Redesigning an antibody against a DUF3077 domain-containing protein

The target is a DUF3077 domain-containing protein, or one domain of it: MLKIVPDPPYNLHSLEDTLLMAADYALCAEAVAQQAVLMQPRSPVSVLMMASMHELETLRKLLESALAQVQKPADSQPLH

The starting antibody Fv, numbered sequentially along its heavy (H:) and light (L:) chains: VH: QVQLQESGPGLVKPSQTLSLTCSFSGFSLSTPGIAVGWIRQPSGKGLEWLAYISSEDVTIYNPSLKSRLTISKDTSKNQVSLKITSVTAADTAVYFCARSDGMRIDYWGQGTLVTVSS VL: DIQMTQSTSSLSASVGDRVTITCRASQRIGHFLAWYQQKPGKAVKLLIYYISTLQSGVPSRFSGSGSGTDYTLTISSLQQEDFATYFCQQSLNYPWTFGQGTKLEIK

The predicted pose of the binder on its target:
């Protein structure tokens, strides 16, 4: 499978929209990698996919944190 | 071209085991990246995903039912089977088998009605 | 478990109408949202997957949109054969879950 997610919308309008979109792509990539491991757990490639899942999980969490900061008024506490 | 057909007992008594078979054509479970699974629909209600089994023998069960479900495959016969133990009236439903690539459920059978009645 | 909610259980519409059916996930599901059509006595049919990708053989009057937790299925000009029940479904996490369905009826 070469590509299984939609392309991003043309002309994103805000930093919030950009971060939301990026977080969703990271979530999807993480899930695709997880599904690939689940479907072929004995493949040597699955070790590489598990490593990619870890990197994508970290990326998604960073993007979600950035999104939460952009959505908050000034001086708000971090959400996580 | 891709076709799936369910077969089952129609009527099962409470506390017995419900056995269902899915026979399919137009694809094989020897092909990586696909799975066959089961979804049910009680009368007038929504769809409930039950289980699937992949070409690599990975089994995934709905945790609300996992202690009563067993899914298995016979790749040479193009068949997947589901057993549900200790059935009650709550297990009365139309049962569908369906194919998945892990991200979507692209082909469904017509469904077979199973009634649990004393 | 991720709950999928279709707040409208039934809609009435006429042939030619534009119809929108909504679906909400209890948490973010990214792009792992599909729409299915069910008619009595027929196999369930996949319409749309990955939010907006049309399954082969599905008429172009069907479209999907949404992000995060809120998704819509739109039929741009309703046809007689479109009167059916429509389900959304998430495939992000197991167990895969469906909305309770929206029945589209003739007005």
């Amino acid at each position: 499978m070469l590509k299984i997610v939609p392309d991003p919308p043309y002309n994103l309008h805000s930093l919030e929209d950009t971060l939301l979109m990026a977080a969703d792509y990271a979530l999807c990539a993480e899930a695709v990698a997880q599904q690939a491991v689940l479907m072929q757990p004995r493949s040597p490639v699955s070790v590489l996919m598990m490593a990619s899942m870890h990197e994508l999980e970290t990326l998604r969490k960073l993007l979600e944190s950035a999104l939460a900061q952009v959505q908050k008024p000034a001086d708000s506490q971090p959400l996580h | 071209q891709v076709q799936l057909q369910e077969s089952g007992p129609g009527l099962v008594k409470p506390s017995q085991t419900l056995s269902l078979t899915c026979s399919f054509s137009g694809f094989s479970l020897s092909t990586p990246g696909i799975a066959v699974g089961w979804i049910r629909q009680p009368s007038g209600k929504g769809l409930e995903w039950l289980a699937y089994i992949s070409s690599e023998d990975v089994t995934i069960y709905n945790p609300s039912l996992k202690s009563r479900l067993t899914i298995s495959k016979d790749t040479s016969k193009n068949q997947v089977s589901l057993k549900i133990t200790s059935v009650t009236a709550a297990d009365t439903a139309v049962y569908f088998c369906a194919r998945s690539d892990g991200m979507r459920i692209d082909y469904w059978g017509q469904g077979t009605l199973v009634t649990v009645s004393s | 478990d991720i709950q999928m909610t279709q707040s409208t259980s039934s809609l009435s519409a006429s042939v030619g109408d534009r119809v929108t059916i909504t679906c909400r996930a209890s948490q973010r599901i990214g792009h792992f949202l599909a729409w299915y059509q069910q008619k009595p006595g027929k196999a369930v049919k996949l319409l749309i997957y990955y939010i907006s990708t049309l399954q082969s053989g599905v008429p172009s009057r069907f479209s999907g949109s949404g992000s995060g937790t809120d998704y819509t299925l739109t039929i741009s000009s309703l046809q007689q054969e479109d009167f059916a029940t429509y389900f959304c479904q998430q495939s992000l996490n197991y167990p895969w879950t469906f909305g309770q369905g929206t029945k589209l009826e003739i007005k």

Every structure and every effect on binding described here is a computational prediction, not a measurement.

The first step combines H:A35->M and L:H31->F. H:A35, in CDR-H1, only grazes the target's M39, while L:H31, in CDR-L1, lies against target residues P6, D24, Y25 and C28. The modelled interaction gets stronger, and the variant becomes the current lead. L:F31 keeps the histidine's partners and adds the target's V5 and M21. H:M35 just reaches target Q35, which loses its hydrogen bond with H:Y52. A more hydrophobic ring plausibly suits this largely nonpolar patch, though either substitution could be responsible.

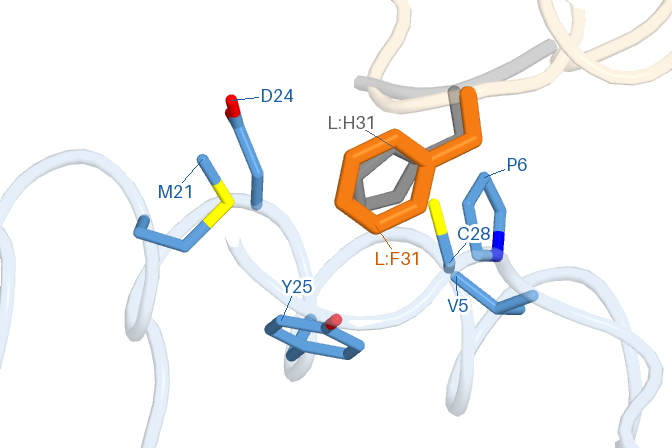
L:H31->F beside target V5, P6, M21, D24, Y25 and C28, with the old side chain gray, the new one orange and the target's residues blue. These views use one predicted model apiece and draw its polar contacts as dashes; the text counts only contacts that most of the models share.

Next comes L:F31->W alone, replacing the ring that spans the target's N-terminal loop (V5, P6) and helix (M21, D24, Y25, C28). The substitution is predicted to be beneficial and is kept. Tryptophan retains all these contacts except D24. With no new partner, the gain may come from a broader ring covering the patch more fully.

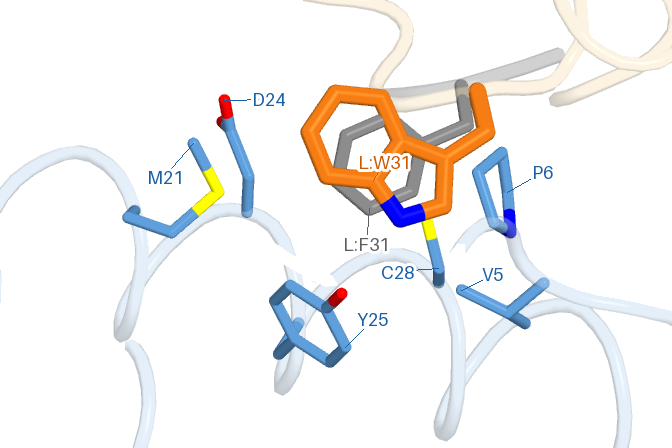
L:F31->W among target V5, P6, M21, D24, Y25 and C28.

The third step pairs H:D101->R with L:R28->G. H:D101, in CDR-H3, brushes target M39, and L:R28 forms a salt bridge with target D24. The pair is expected to hurt badly, so the current lead stands. The variant cannot be placed reliably on the target. Removing the salt bridge and reversing a charge in CDR-H3 are both plausible causes.

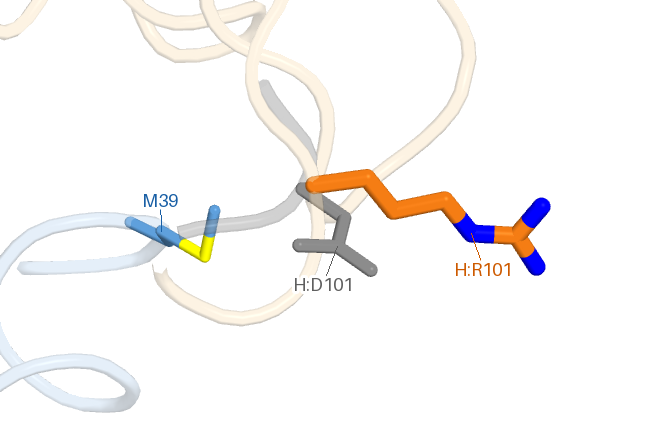
H:D101->R near target M39, with the variant laid onto the earlier design's pose.

The fourth step makes H:V58->T, L:W31->Y and L:S52->D. H:V58, in CDR-H2, rests on target L38 and P41; L:W31 covers target V5, P6, M21, Y25 and C28; and L:S52, in CDR-L2, has no lasting contact. The modelled interaction strengthens, and all three are carried forward. H:T58 leaves P41 but stays against L38 and hydrogen-bonds to the target backbone at L38 and M39. L:Y31 keeps the tryptophan's partners except M21, and L:D52 still has no steady partner. Threonine offers a hydroxyl on a valine-like shape, which may suit the exposed backbone at the helix end, but its contribution is not isolated.

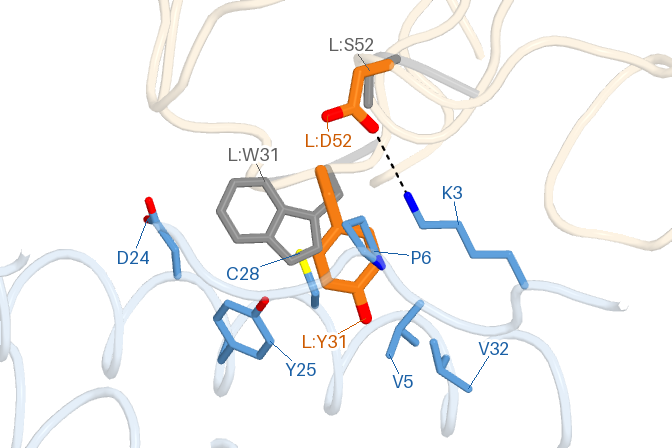
L:W31->Y and L:S52->D with target K3, V5, P6, D24, Y25, C28 and V32.

In the fifth step, L:Y31->F removes the hydroxyl from the ring touching target V5, P6, Y25 and C28. This is predicted to be deleterious, and tyrosine stays. Phenylalanine holds only Y25 and C28, while L:Y50 loses its contact with target P6 and its hydrogen bond to the backbone of target I4. Both tyrosine and tryptophan outperform phenylalanine here, suggesting that a larger aromatic side chain with a polar group better engages the target's N-terminal loop.

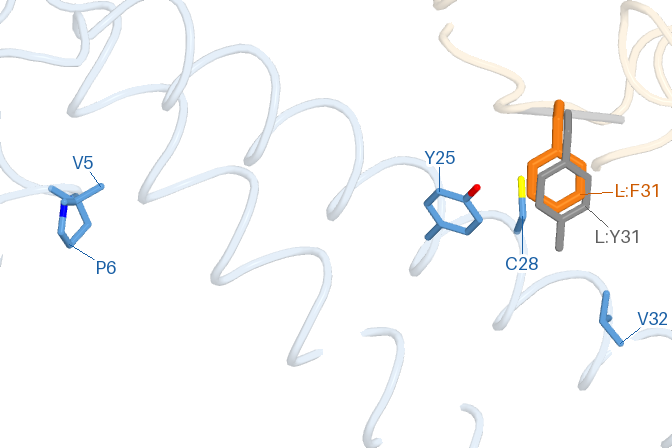
L:Y31->F beside target V5, P6, Y25, C28 and V32.

The sixth step brings together H:I60->T, H:D101->S and L:Y31->D. H:I60 sits against target L38, H:D101 lightly touches target M39, and L:Y31 bridges the target's loop and helix. The modelled interaction gets much weaker, and none is kept. No dependable bound structure emerges. Polar replacements probably remove useful hydrophobic surface at two sites, and L:D31 would also put a negative charge near target D24.

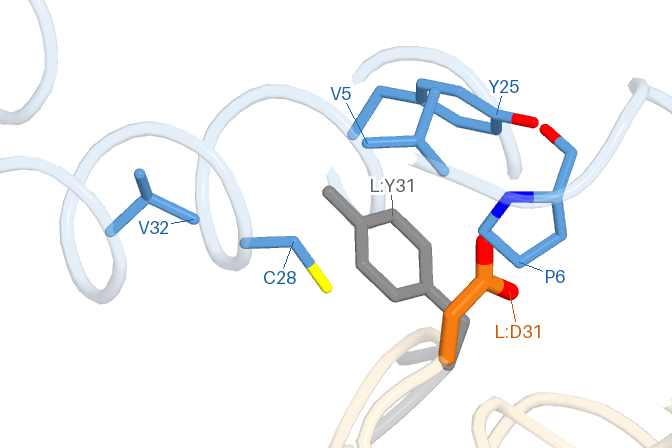
L:Y31->D with target V5, P6, Y25, C28 and V32, the variant overlaid on the earlier design's pose.

The seventh step, L:Y31->P, changes only the residue that meets target V5, P6, Y25 and C28. It is predicted to be strongly deleterious and is discarded. The binding arrangement becomes too uncertain to describe. Proline lacks the reach of an aromatic side chain and restricts the backbone, so it may both vacate the patch and distort CDR-L1.

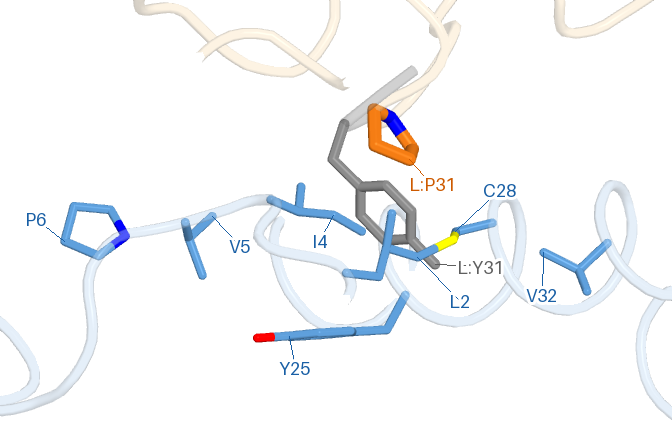
L:Y31->P with target L2, I4, V5, P6, Y25, C28 and V32.

The eighth step combines H:G33->Y, L:Y50->R and L:L92->K. H:G33 skims target M39. L:Y50, in CDR-L2, lies along target I4, V5 and P6 and hydrogen-bonds to the I4 backbone, while L:L92, in CDR-L3, contacts target L27 and A31. The combination is expected to hurt severely, leaving the current lead unchanged. The prediction settles on no trustworthy complex. Two positive charges on nonpolar surfaces are a likely cost, and a bulky ring in place of glycine may add crowding.

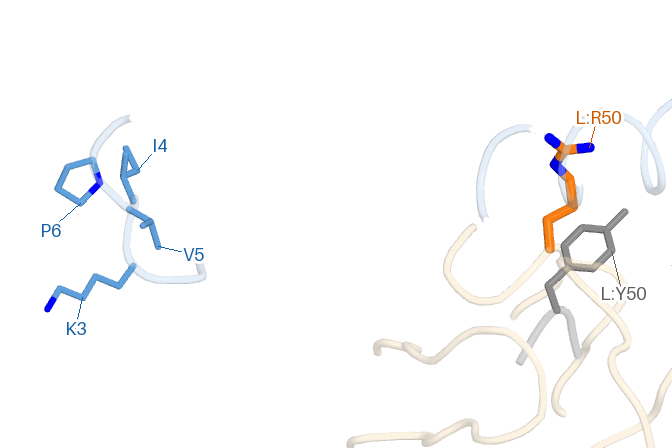
L:Y50->R alongside target K3, I4, V5 and P6.

The ninth step tries H:T58->V with L:Y31->F. The threonine touches target L38 and bonds to the backbone of L38 and M39, and the tyrosine covers target V5, P6, Y25 and C28. The modelled interaction weakens, so both are dropped. H:V58 contacts L38 and P41 without the hydrogen bonds, L:F31 retains only P6 and C28, and target A31 passes from L:L92 to L:F32. Because L:Y31->F is unfavorable alone, this result does not establish the value of threonine.

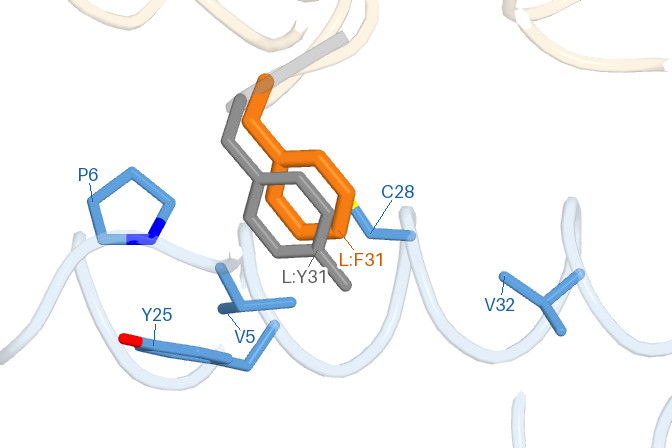
L:Y31->F among target V5, P6, Y25, C28 and V32.

The tenth step makes H:G102->Y and L:F32->L. H:G102, in CDR-H3, scarcely reaches target Q35, and L:F32, in CDR-L1, rests on target C28 and V32. The pair is expected to help, and the variant becomes the current lead. H:Y102 lies against target L2 and I4, while L:L32 keeps only C28. Elsewhere, H:E56 gains a salt bridge and a backbone hydrogen bond with target R42, H:M103 picks up target A31, and L:Y31 lets go of target V5. The new ring may secure the target's N-terminus, while the smaller leucine may let the helix settle differently.

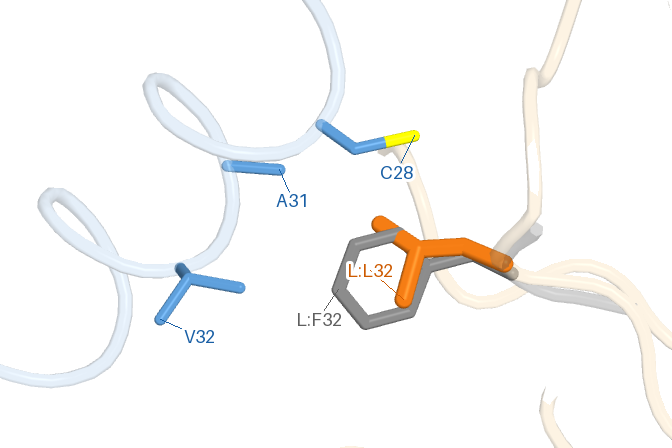
L:F32->L facing target C28, A31 and V32.

The eleventh step introduces H:E56->L, H:Y102->F and L:L32->F. H:E56, in CDR-H2, touches target Q40 and pairs with R42; H:Y102 contacts target L2 and I4; and L:L32 meets target C28. The modelled interaction becomes far weaker, and the variant is set aside. H:L56 retains only Q40, H:F102 keeps both partners, and L:F32 adds target V32. L:Y49 loses its hydrogen bond to the backbone of target K3. Losing the charge pair with R42 is a likely contributor, though the three effects cannot be separated.

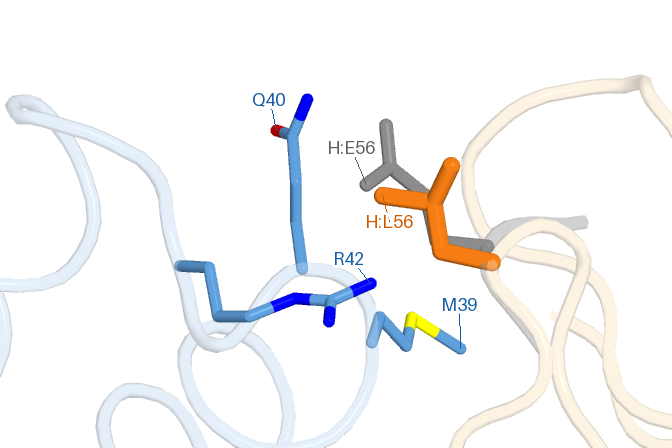
H:E56->L near target M39, Q40 and R42.

The twelfth step pairs L:T53->S with L:L92->F. L:T53 leans on target K3, and L:L92 on target L27 and C28. The prediction is strongly deleterious, so neither is adopted. Serine hardly reaches K3, while L:F92 contacts target L27 and A31 and makes a backbone hydrogen bond with Q35. H:E56 loses both links to target R42, and the hydrogen bond from H:T58 moves from the backbone of target L38 to that of M39. The larger ring may shift the helix, making local contacts at the expense of distant ones.

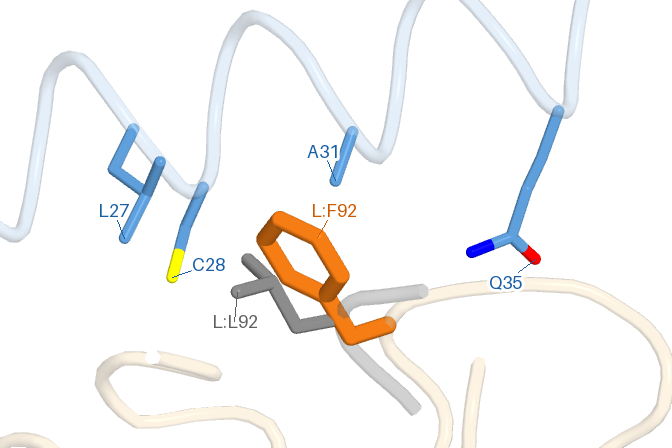
L:L92->F beside target L27, C28, A31 and Q35.

The thirteenth step tests L:L32->F alone, where leucine touches target C28. It is expected to hurt, and leucine remains. Phenylalanine adds target V32, and L:T53 gains a hydrogen bond to target K3. However, H:Y102 trades target L2 for Q35, and H:E56 loses its links to target R42. This comparison isolates a preference for leucine, perhaps because its smaller size lets the rest of the interface seat better.

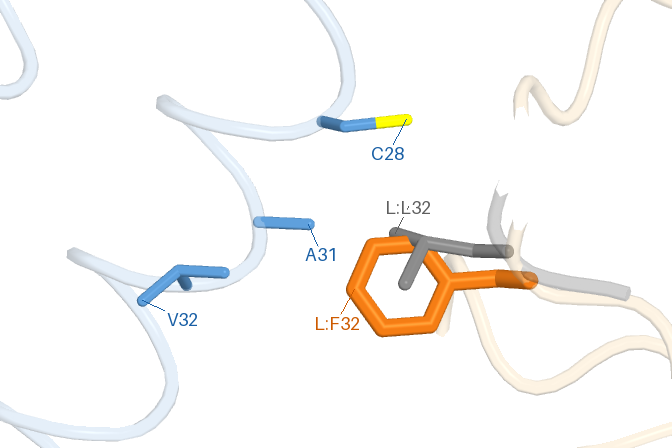
L:L32->F facing target C28, A31 and V32.

The fourteenth step makes L:Y31->L and L:Y49->W. L:Y31 contacts target P6, Y25 and C28, while the framework residue L:Y49 touches target L2 and K3 and hydrogen-bonds to the K3 backbone. The modelled interaction weakens sharply, and both tyrosines stay. L:L31 keeps the same partners, but L:W49 loses L2 and the hydrogen bond. L:R28 gains a salt bridge with target E64, yet H:E56 parts from target R42 and L:L92 from target C28. Tryptophan may fit the target's N-terminus poorly, and leucine may fill its patch less fully than a ring does.

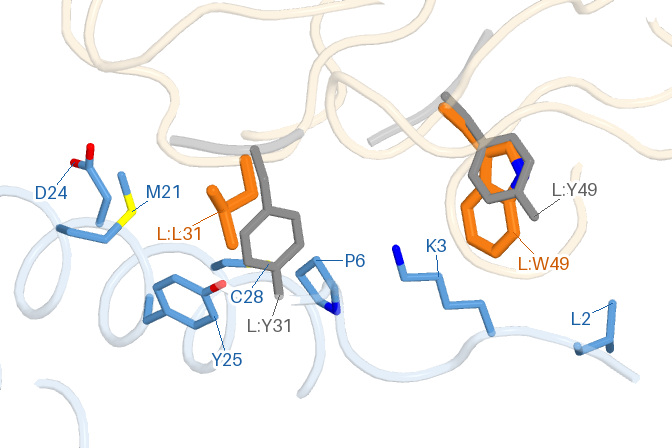
L:Y31->L and L:Y49->W with target L2, K3, P6, M21, D24, Y25 and C28.

The fifteenth step combines H:M35->A and L:Y94->L. H:M35 now rests on target M39, and L:Y94, in CDR-L3, hydrogen-bonds to target Q35 and lies against L38. The pair is predicted to be deleterious and is not retained. H:A35 only grazes M39, and L:L94 loses the hydrogen bond and nearly all contact with L38. The links from H:E56 to target R42 and from H:Y102 to target L2 also disappear. The shorter side chains probably leave the helix end less well supported.

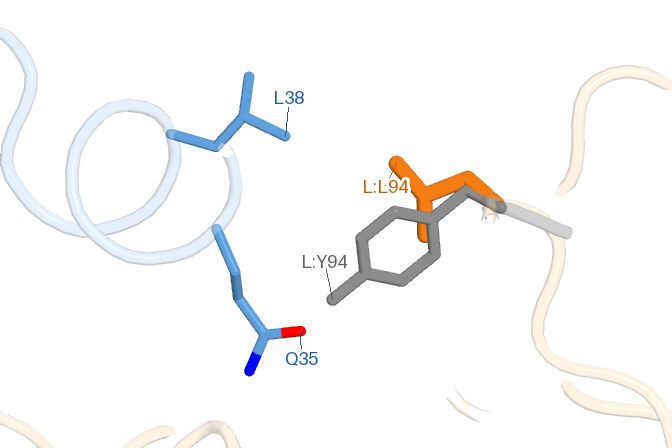
L:Y94->L near target Q35 and L38.

The best design overall is the one from the tenth step: VH: QVQLQESGPGLVKPSQTLSLTCSFSGFSLSTPGIMVGWIRQPSGKGLEWLAYISSEDTTIYNPSLKSRLTISKDTSKNQVSLKITSVTAADTAVYFCARSDYMRIDYWGQGTLVTVSS VL: DIQMTQSTSSLSASVGDRVTITCRASQRIGYLLAWYQQKPGKAVKLLIYYIDTLQSGVPSRFSGSGSGTDYTLTISSLQQEDFATYFCQQSLNYPWTFGQGTKLEIK

It carries H:A35->M, H:V58->T, H:G102->Y, L:H31->Y, L:F32->L and L:S52->D. Its modelled interaction is much stronger than that of the starting antibody, although confidence in the predicted interface is moderate.

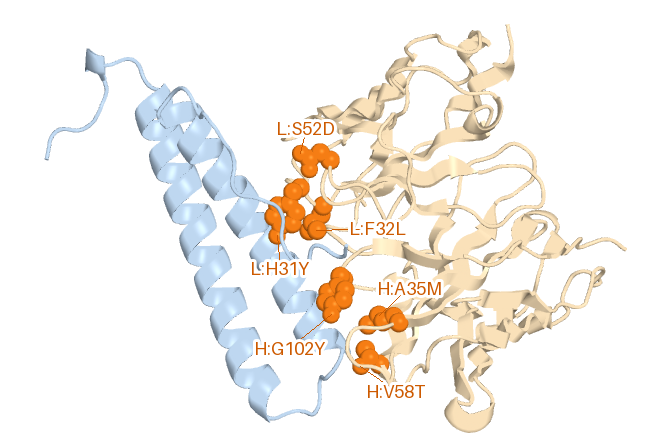
The final complex, with the target pale blue, the antibody pale orange and the side chains that differ from the start as orange spheres.

The predictions favor a binder that holds the target's N-terminal loop, its helix and the loop beyond it together. At the N-terminal loop, they favor aromatic side chains: L:Y49 and L:Y50 bond to the backbone, H:Y102 covers target L2 and I4, and L:Y31 bridges to the helix. Along the helix, they favor moderately sized hydrophobic residues at L:L32, L:L92, H:M103, H:M35 and H:I60, with hydrogen bonds from L:Y94 to target Q35 and from H:T58 to the backbone of target L38. Salt bridges flank this surface, from L:R28 to target D24 and from H:E56 to target R42.

The clearest preferences, each supported by a single substitution, are tyrosine over phenylalanine or proline at L:31 and leucine over phenylalanine at L:32. The others rest on combined substitutions or modelled contacts alone. With that caution, the predictions argue against placing charges on the nonpolar patches, removing either salt bridge, replacing the hydrogen-bonding tyrosines, or adding bulk against the middle of the helix, where an extra local contact can accompany a weaker modelled interaction overall.